# Mutating a helical minibinder against a Bacteroidota mobilization protein

A phenylalanine stands out from a helix of the target, a mobilization protein from Bacteroidota, and offers its ring to two helices of an 86-residue minibinder.

Target sequence: MMKKQKIEFRVTSLDKAIIEKKAEHSGLSVSEYIRRSALNQKIDYKLTEKELEIYKDLHRYRRNFVLISNMFKIKDPDLVRSIRQTIEEIQEHLKKLQ

Starting binder sequence: SEAEEALENLREIIAELAEEAGVSPEELIEEVREELGLEDSTNPLAELAVYLGAIAELIEEYGVDVEEIADEIPEYFVEVVDSLMQ

Modelled complex:
Amino acid sequence: MMKKQKIEFRVTSLDKAIIEKKAEHSGLSVSEYIRRSALNQKIDYKLTEKELEIYKDLHRYRRNFVLISNMFKIKDPDLVRSIRQTIEEIQEHLKKLQ
Amino acid sequence: SEAEEALENLREIIAELAEEAGVSPEELIEEVREELGLEDSTNPLAELAVYLGAIAELIEEYGVDVEEIADEIPEYFVEVVDSLMQ
């Protein structure tokens, strides 16, 4: 989901420091920490370096699929090439999991 | 699971495209799986890669027009990836 809206509010200096520390301990930006807290969503430990790498790869694939979606809609001549590049990236990802 | 449902929907789309081209979807999918060397993987990303390859082959080799399903295919790709990020 795209975050197109913003919320602004003021806090005391003490509250700001506390919120920043809690976001840091959760491995989240301040904005993301506040969002998850307000929506009663799960807040987890910071990922290990390997887990973060895998997570970043999955996000990249997600972005690639959004781009490929647009290529389908406009019949972009690079569609097949982009698909095959994404396949190669997935194959490299699977090798990391072995 | 969400990934399994998304993959099943992609397979149905591939079957529709393959039927348009006069190609057996099962034979195409297994040929692509072998070409990619993914016969032994159970990871949903492996299946997704195979299905992407089948779609690419249908477009490139058989000239299949994917305009009618352009909106559906990318949604299923994202659903597989989102399921794995949970």
């Amino acid at each position: 989901m795209m975050k197109k809206q913003k919320i602004e509010f003021r806090v005391t200096s003490l509250d700001k420091a506390i919120i920043e520390k809690k976001a840091e301990h959760s491995g989240l930006s301040v904005s993301e920490y506040i969002r998850r807290s307000a929506l009663n969503q799960k807040i987890d430990y910071k990922l290990t370096e390997k887990e973060l790498e895998i997570y970043k790869d999955l996000h990249r694939y997600r972005r690639n699929f959004v781009l490929i979606s647009n290529m389908f809609k406009i019949k972009d001549p690079d569609l097949v090439r982009s698909i095959r590049q994404t396949i190669e990236e997935i194959q490299e990802h699977l090798k990391k999991l072995q | 699971s969400e990934a399994e449902e998304a993959l099943e929907n992609l397979r149905e789309i591939i079957a529709e495209l393959a039927e348009e081209a006069g190609v057996s979807p099962e034979e195409l999918i297994e040929e692509v799986r072998e070409e990619l060397g993914l016969e032994d993987s159970t990871n949903p990303l492996a299946e997704l890669a195979v299905y992407l390859g089948a779609i690419a082959e249908l477009i490139e080799e058989y000239g299949v027009d994917v305009e009618e399903i352009a909106d559906e295919i990318p949604e299923y790709f994202v659903e597989v990836v989102d399921s794995l990020m949970q």

That residue is target Phe65. Together with Leu58, Phe72, Ile87 and their neighbors, it forms a hydrophobic surface bordered by the positive charges of Arg62, Lys73, Lys75 and Arg84. The binder covers this surface mainly with helices 3 and 4, helped by helix 2 and the connecting loops. Every structure and outcome here is computed, and nothing has been measured. Each variant is built on the best design so far and compared with it.

## 1. Phe77Met

Phe77Met outperforms the starting design in silico and is carried forward. Both side chains reach from binder helix 4 to target Phe65. Flexible methionine may fit against that ring more comfortably than another rigid ring does. The gain comes even though binder Leu52 loses target Ile83 and binder Asp65 loses its salt bridge to target Lys75.

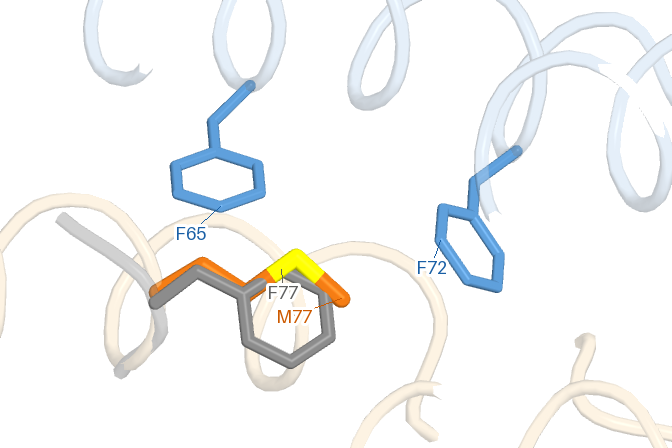
Phe77Met beside target Phe65 and Phe72, with the old side chain gray, the new one orange and target residues blue. Only one of the repeated predictions is pictured each time, with dashes for its possible hydrogen bonds; some don't hold up in repeat predictions, and the text doesn't count them.

## 2. Gly53Val

Gly53Val ranks far lower and is dropped. The glycine in helix 3 only grazes target Ile87, whereas valine presses against it, and binder Ala49 switches from target Ile90 to Ile87. The helices probably sit too close here to admit a branched side chain without disturbing their fit.

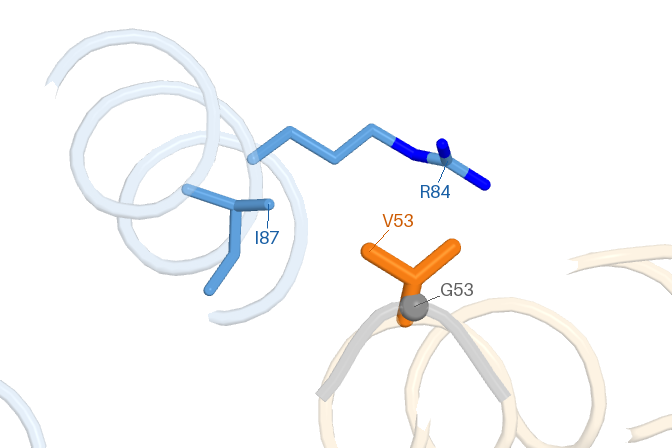
Gly53Val with target Arg84 and Ile87.

## 3. Asp40Gly

Asp40Gly leaves the ranking essentially unchanged, so aspartate stays. Neither residue at this loop position keeps a lasting contact with the target, which may be why removing the charge matters so little.

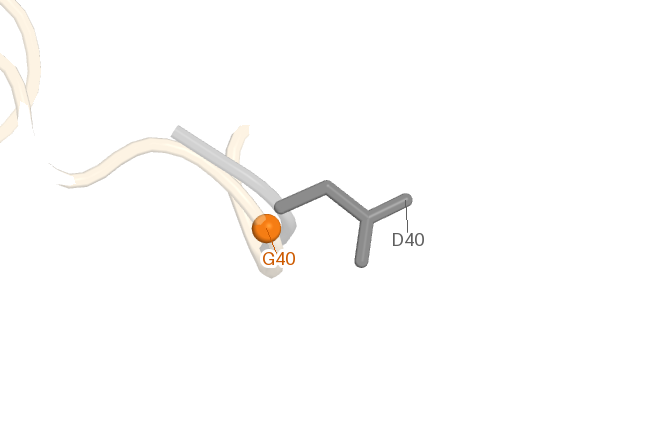
Asp40Gly, with no target residue near enough to draw.

## 4. Leu36Tyr/Leu52Met/Val66Phe/Glu67Asp

Leu36Tyr/Leu52Met/Val66Phe/Glu67Asp is favored by the calculation and becomes the best design so far. In helix 2, Tyr36 preserves leucine's packing against target Ile87 and Gln91 and the backbone hydrogen bond to Gln91. In helix 3, Met52 keeps target Phe65 and Ile87 and adds Ile83 and Thr86.

In the following loop, Phe66 extends beyond target Phe72 to Lys75 and Leu79, while the shorter Asp67 stops packing against Lys75 but retains the salt bridge. Binder Ile59 also gains target Phe72. Fuller hydrophobic coverage is a plausible cause, though no single mutation can take the credit.

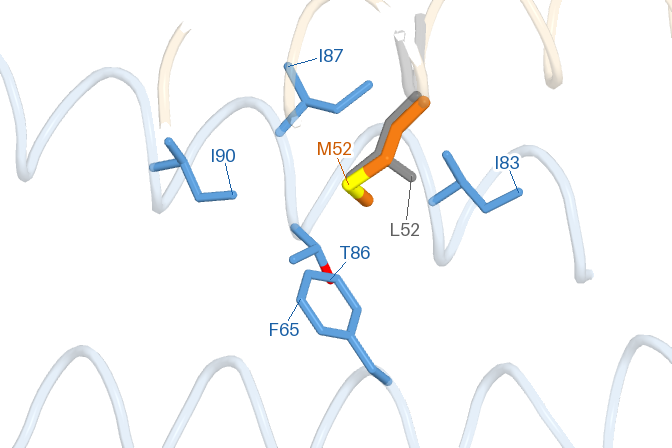
Leu52Met among target Phe65, Ile83, Thr86, Ile87 and Ile90.

## 5. Asp67Phe

The predicted effect of Asp67Phe is neutral, and it is not adopted. The binder loop trades its salt bridge with target Lys75 for packing against the same residue. Lysine has a hydrocarbon stem as well as a charged tip, so one interaction may compensate for the other.

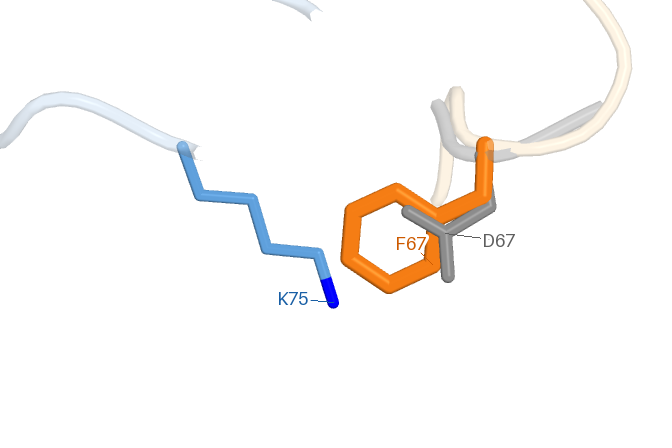
Asp67Phe next to target Lys75.

## 6. Pro74Leu

Pro74Leu ranks level with the best design so far, which keeps its proline. In helix 4, proline touches target Ser69 and Phe72, while leucine touches target Phe65, Val66 and Ser69. Nearby packing is reshuffled, with target Phe72 losing binder Ile73 and gaining binder Ile55. The gains and losses appear to cancel.

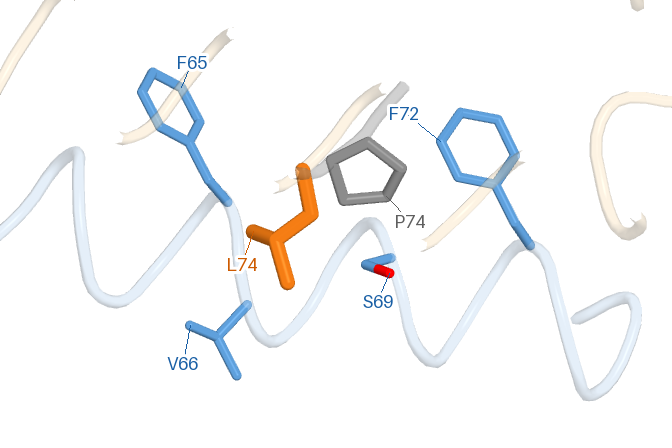
Pro74Leu with target Phe65, Val66, Ser69 and Phe72.

## 7. Glu60Thr

Glu60Thr makes no appreciable difference in silico and is set aside. This helix 3 position still rests against target Val80, but its salt bridge to target Arg84 becomes a hydrogen bond. A neutral partner seems sufficient, perhaps because binder Glu57 also pairs with that arginine.

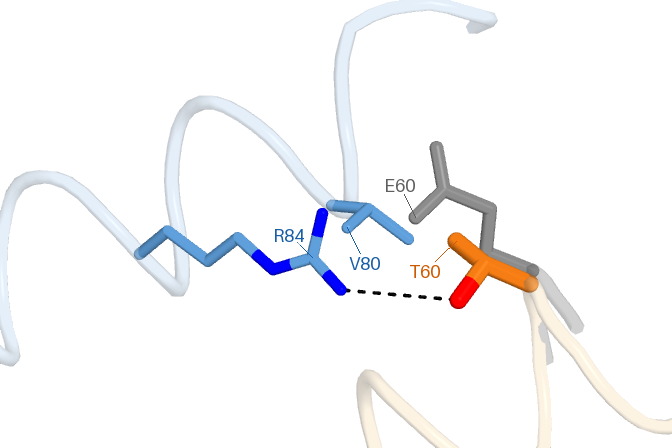
Glu60Thr facing target Val80 and Arg84.

## 8. Asn43Asp/Asp67Glu/Asp82Glu/Met85Leu

The calculation is indifferent to Asn43Asp/Asp67Glu/Asp82Glu/Met85Leu, and none of these mutations is kept. In the loops, residue 43 still meets target Leu94 and residue 67 still pairs with target Lys75. In helix 4, Glu82 preserves the salt bridge to target Arg62, and Leu85 covers target Tyr55, Leu58 and His59 as methionine does. Similar side chains with the same partners are consistent with an unchanged rank.

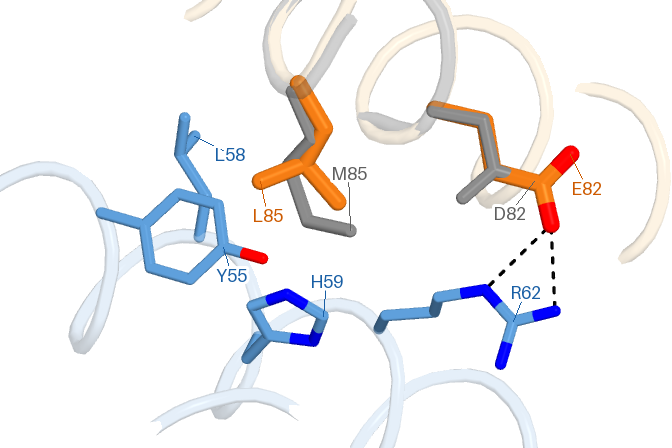
Met85Leu and Asp82Glu against target Tyr55, Leu58, His59 and Arg62.

## 9. Phe66Val/Pro74Gln/Met77Lys/Leu84Ala

Phe66Val/Pro74Gln/Met77Lys/Leu84Ala underperforms badly in silico and is discarded. Binder Val66 keeps target Phe72 but gives up Lys75 and Leu79. In helix 4, Gln74 loses target Phe72, while Ala84 still touches target Leu58. Lys77 lies against target Phe65 and hydrogen-bonds to its backbone. Thinner packing and a charge on a hydrophobic surface could both be costly, but their effects cannot be separated here.

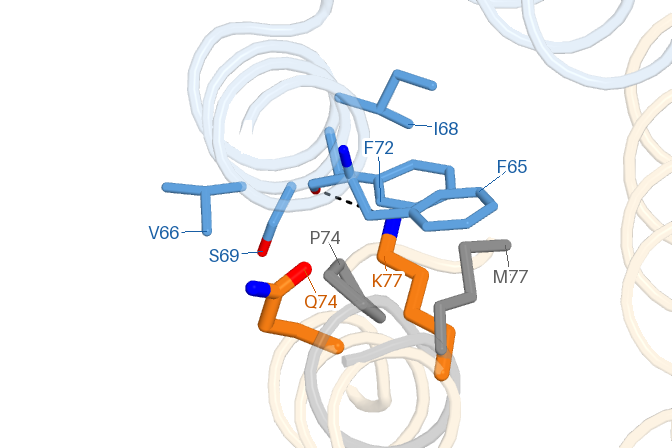
Pro74Gln and Met77Lys near target Phe65, Val66, Ile68, Ser69 and Phe72.

## 10. Leu84Trp

Leu84Trp is expected to reduce affinity, so leucine remains. Either residue contacts target Leu58 from near the end of helix 4. With tryptophan, however, binder Met52 loses target Thr86, and binder Ile59 and Ala70 lose target Phe72. Accommodating the large ring may loosen packing farther along the interface.

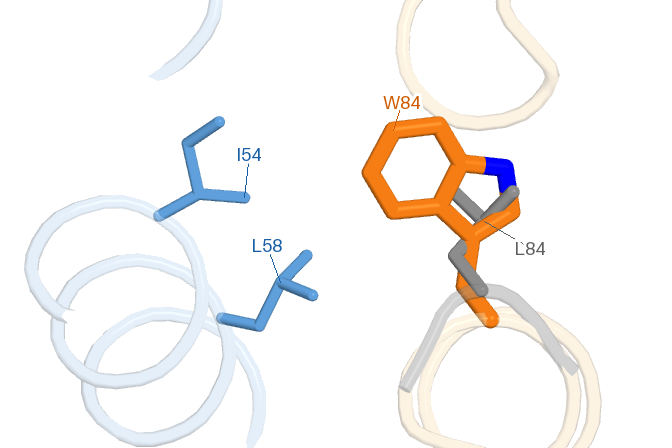
Leu84Trp beside target Ile54 and Leu58.

## 11. Met77Val

Met77Val ranks lower and is not kept. Valine still touches target Phe65, while binder Met52 exchanges target Thr86 for Phe72 and binder Ile59 loses that ring. Since methionine outranks both phenylalanine and valine, position 77 seems to suit a long, flexible, nonpolar side chain. Valine's weaker tendency to form helices may also contribute.

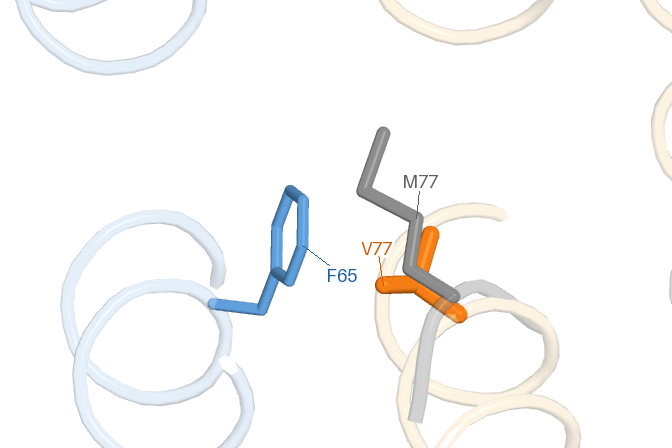
Met77Val against target Phe65.

## 12. Tyr36Ile/Glu57Asn/Val81Ala/Asp82Ala

Tyr36Ile/Glu57Asn/Val81Ala/Asp82Ala is strongly disfavored by the calculation and goes no further. Binder Ile36 retains tyrosine's contacts, but Asn57 in helix 3 replaces a salt bridge to target Arg84 with a hydrogen bond. In helix 4, Ala81 keeps target Phe65 while losing Leu58 and Arg62, and Ala82 gives up both packing and charge pairing with Arg62. A weaker hold around these arginines is a reasonable explanation, although no mutation is isolated.

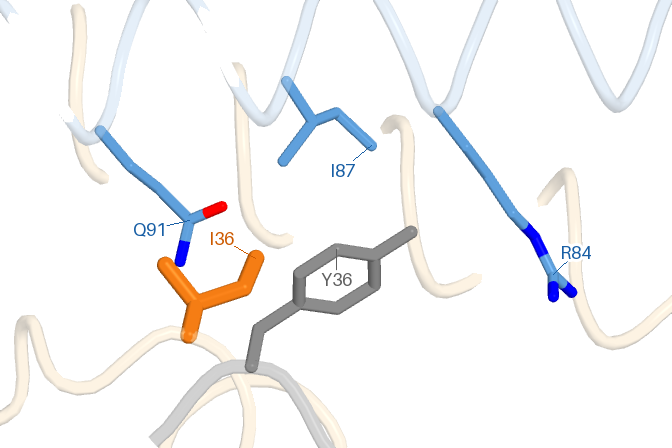
Tyr36Ile with target Arg84, Ile87 and Gln91.

## 13. Ala46Ser

With Ala46Ser the ranking holds steady, and alanine is retained. Both small residues in helix 3 merely brush target Leu94, so the added hydroxyl apparently has little to gain or disrupt.

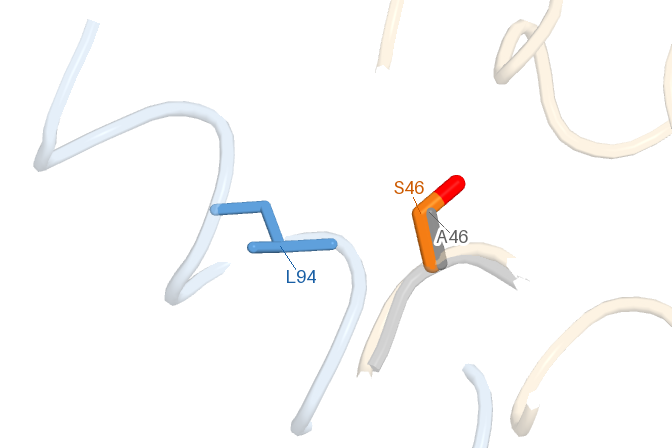
Ala46Ser near target Leu94.

## 14. Ile69Val

The predicted effect of Ile69Val is positive, and it joins the best design so far. This loop residue just before helix 4 has no persistent target contact in either form, so the contacts do not explain the gain. An effect on the binder's own packing is possible.

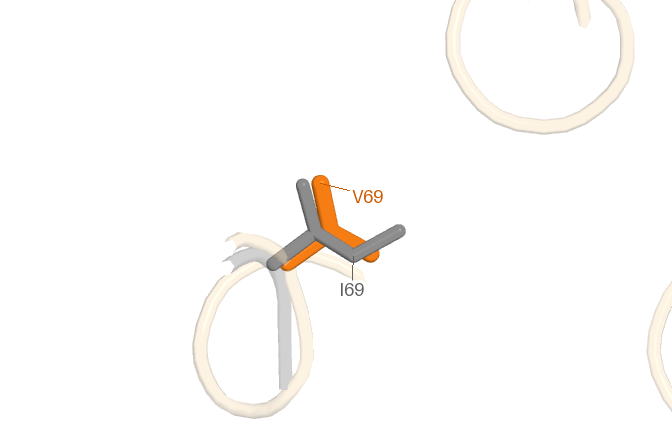
Ile69Val, with no target residue within drawing distance.

## 15. Leu48Tyr/Ile59Leu/Ala70Tyr/Met85Ser

Leu48Tyr/Ile59Leu/Ala70Tyr/Met85Ser ranks far lower and is abandoned. Beforehand, helix 3 sets Leu48 against target Phe65 and Ile59 against target Phe72 and Val80. Helix 4 sets Ala70 against target Phe72 and Met85 against target Tyr55, Leu58 and His59. The variant cannot be placed reliably on the target, so its contacts are unknown. The tyrosines might crowd the target's rings, and serine might leave a hydrophobic patch uncovered.

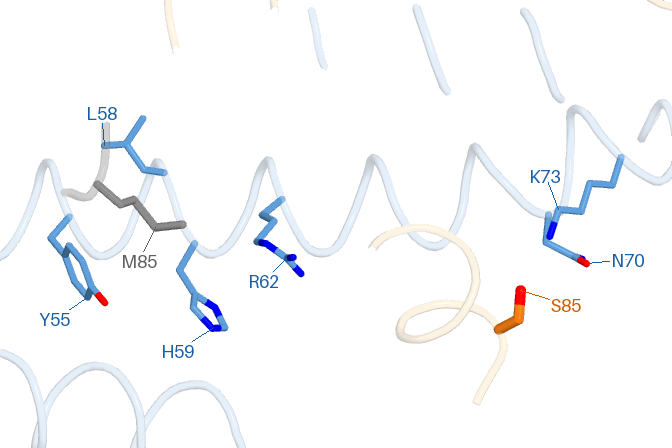
Met85Ser, with the variant laid onto the earlier design's pose, shown with target residues including Tyr55, Leu58, His59 and Arg62.

## 16. Met85Tyr

Met85Tyr has a large negative predicted effect, and methionine stays. Tyrosine keeps target Tyr55, Leu58 and His59, adds Arg62, and hydrogen-bonds to His59 and to the backbone of Leu58 and His59. Meanwhile, binder Leu45 loses target Leu58 and binder Ile59 loses target Phe72. As leucine is tolerated in variant 8, the site may prefer an aliphatic side chain to a rigid, polar-tipped ring, despite the extra bonds.

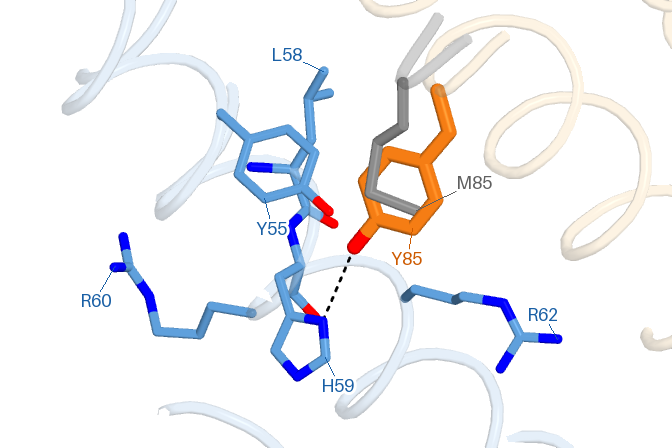
Met85Tyr among target Tyr55, Leu58, His59, Arg60 and Arg62.

## 17. Phe66Asp

Phe66Asp is expected to reduce affinity sharply and is rejected. The binder's loop phenylalanine lies against target Phe72 and Lys75, whereas aspartate holds on to neither. Binder Asp65 regains its salt bridge to target Lys75, but this apparently cannot replace the lost hydrophobic cover.

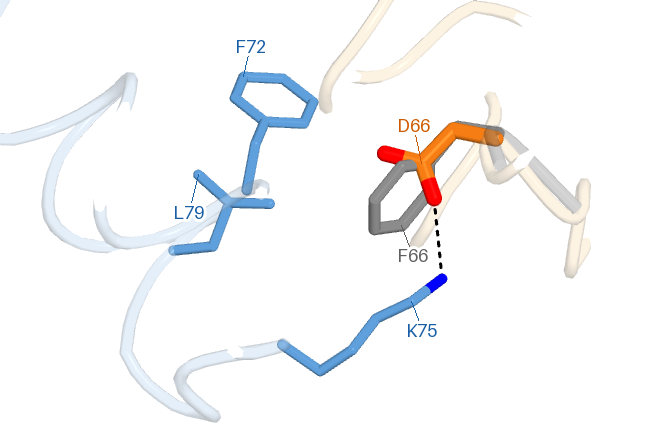
Phe66Asp with target Phe72, Lys75 and Leu79.

## 18. Asp67Trp

Asp67Trp underperforms in silico, leaving aspartate in place. The salt bridge to target Lys75 gives way to packing against that lysine. Phenylalanine makes the same trade without penalty in variant 5, so the lost charge pair alone does not explain the drop. Tryptophan's greater bulk may be harder for the loop to accommodate.

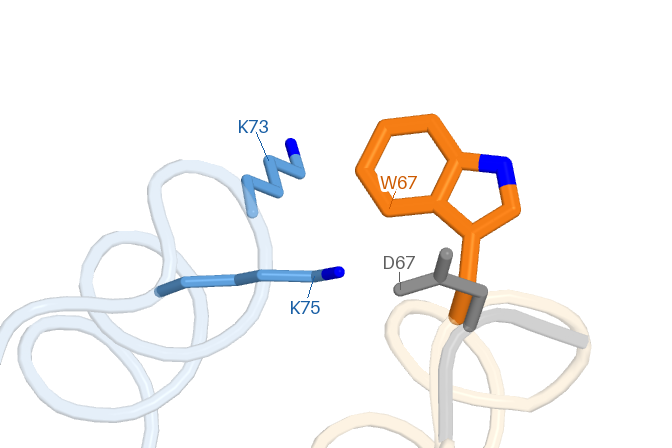
Asp67Trp beside target Lys73 and Lys75.

## 19. Leu45Lys

The calculation heavily disfavors Leu45Lys, which is not carried forward. Early in helix 3, leucine now nestles against target Leu58 and Tyr61, but lysine instead hydrogen-bonds to target His93. The binder shifts on the target, its Ile59 and Ala70 losing target Phe72 and its Val81 losing target Leu58. The charge probably suits this nonpolar patch poorly, with consequences across the interface.

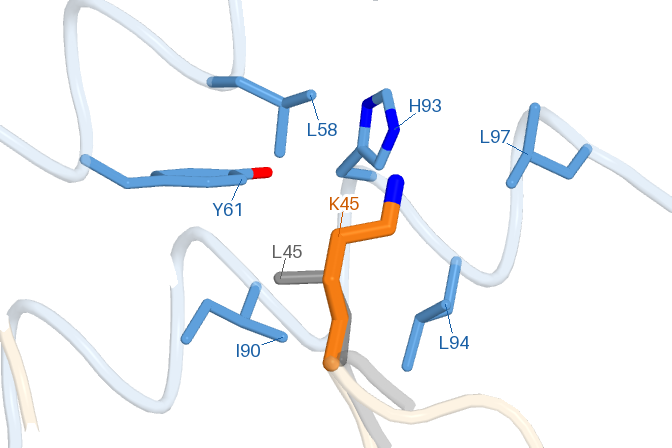
Leu45Lys among target Leu58, Tyr61, Ile90, His93, Leu94 and Leu97.

## The final design and what the target wants

The best design overall is variant 14, which carries Leu36Tyr/Leu52Met/Val66Phe/Glu67Asp/Ile69Val/Phe77Met. It ranks far higher than the starting design, and its interface is predicted with confidence.

Final binder sequence: SEAEEALENLREIIAELAEEAGVSPEELIEEVREEYGLEDSTNPLAELAVYMGAIAELIEEYGVDFDEVADEIPEYMVEVVDSLMQ

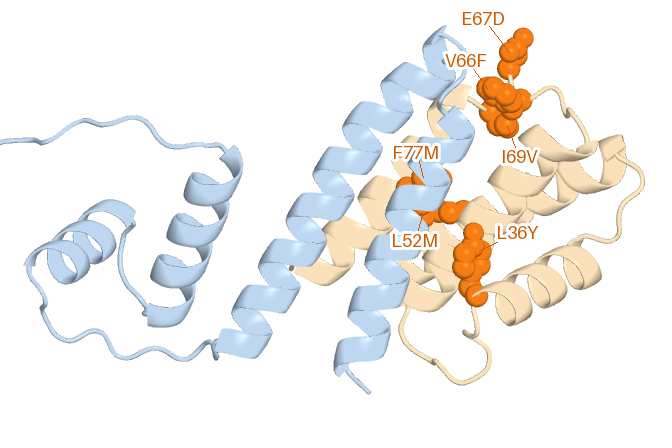
The final complex, with the target pale blue, the binder pale orange and side chains that differ from the start as orange spheres.

The predictions favor closely fitted hydrophobic cover along the target's helices. Single mutations support flexible methionine at binder position 77 against target Phe65, a hydrophobic residue such as phenylalanine at 66 against target Phe72, and leucine at 45 against target Leu58 and Tyr61. Around target Leu58, medium-sized aliphatic residues suit binder positions 84 and 85. Binder Tyr36, Met52 and Val81 extend the packing, though the evidence for them comes only from combined mutations.

At the rim, the favored design pairs binder Glu57 and Glu60 with target Arg84, binder Asp67 with target Lys75, and binder Asp82 with target Arg62. The charges at 60 and 67 are individually replaceable in silico. Those at 57 and 82 are removed only within a much poorer combination, so keeping them is the cautious choice. Away from the interface, valine is favored over isoleucine at 69 for reasons that remain unclear.

The predictions argue against lysine at binder position 45, aspartate at 66, valine at 53 or 77, tryptophan at 67 or 84, and tyrosine at 85. Several of these make new local contacts and still rank lower, so an added contact appears useful only when the side chain also fits the rest of the interface.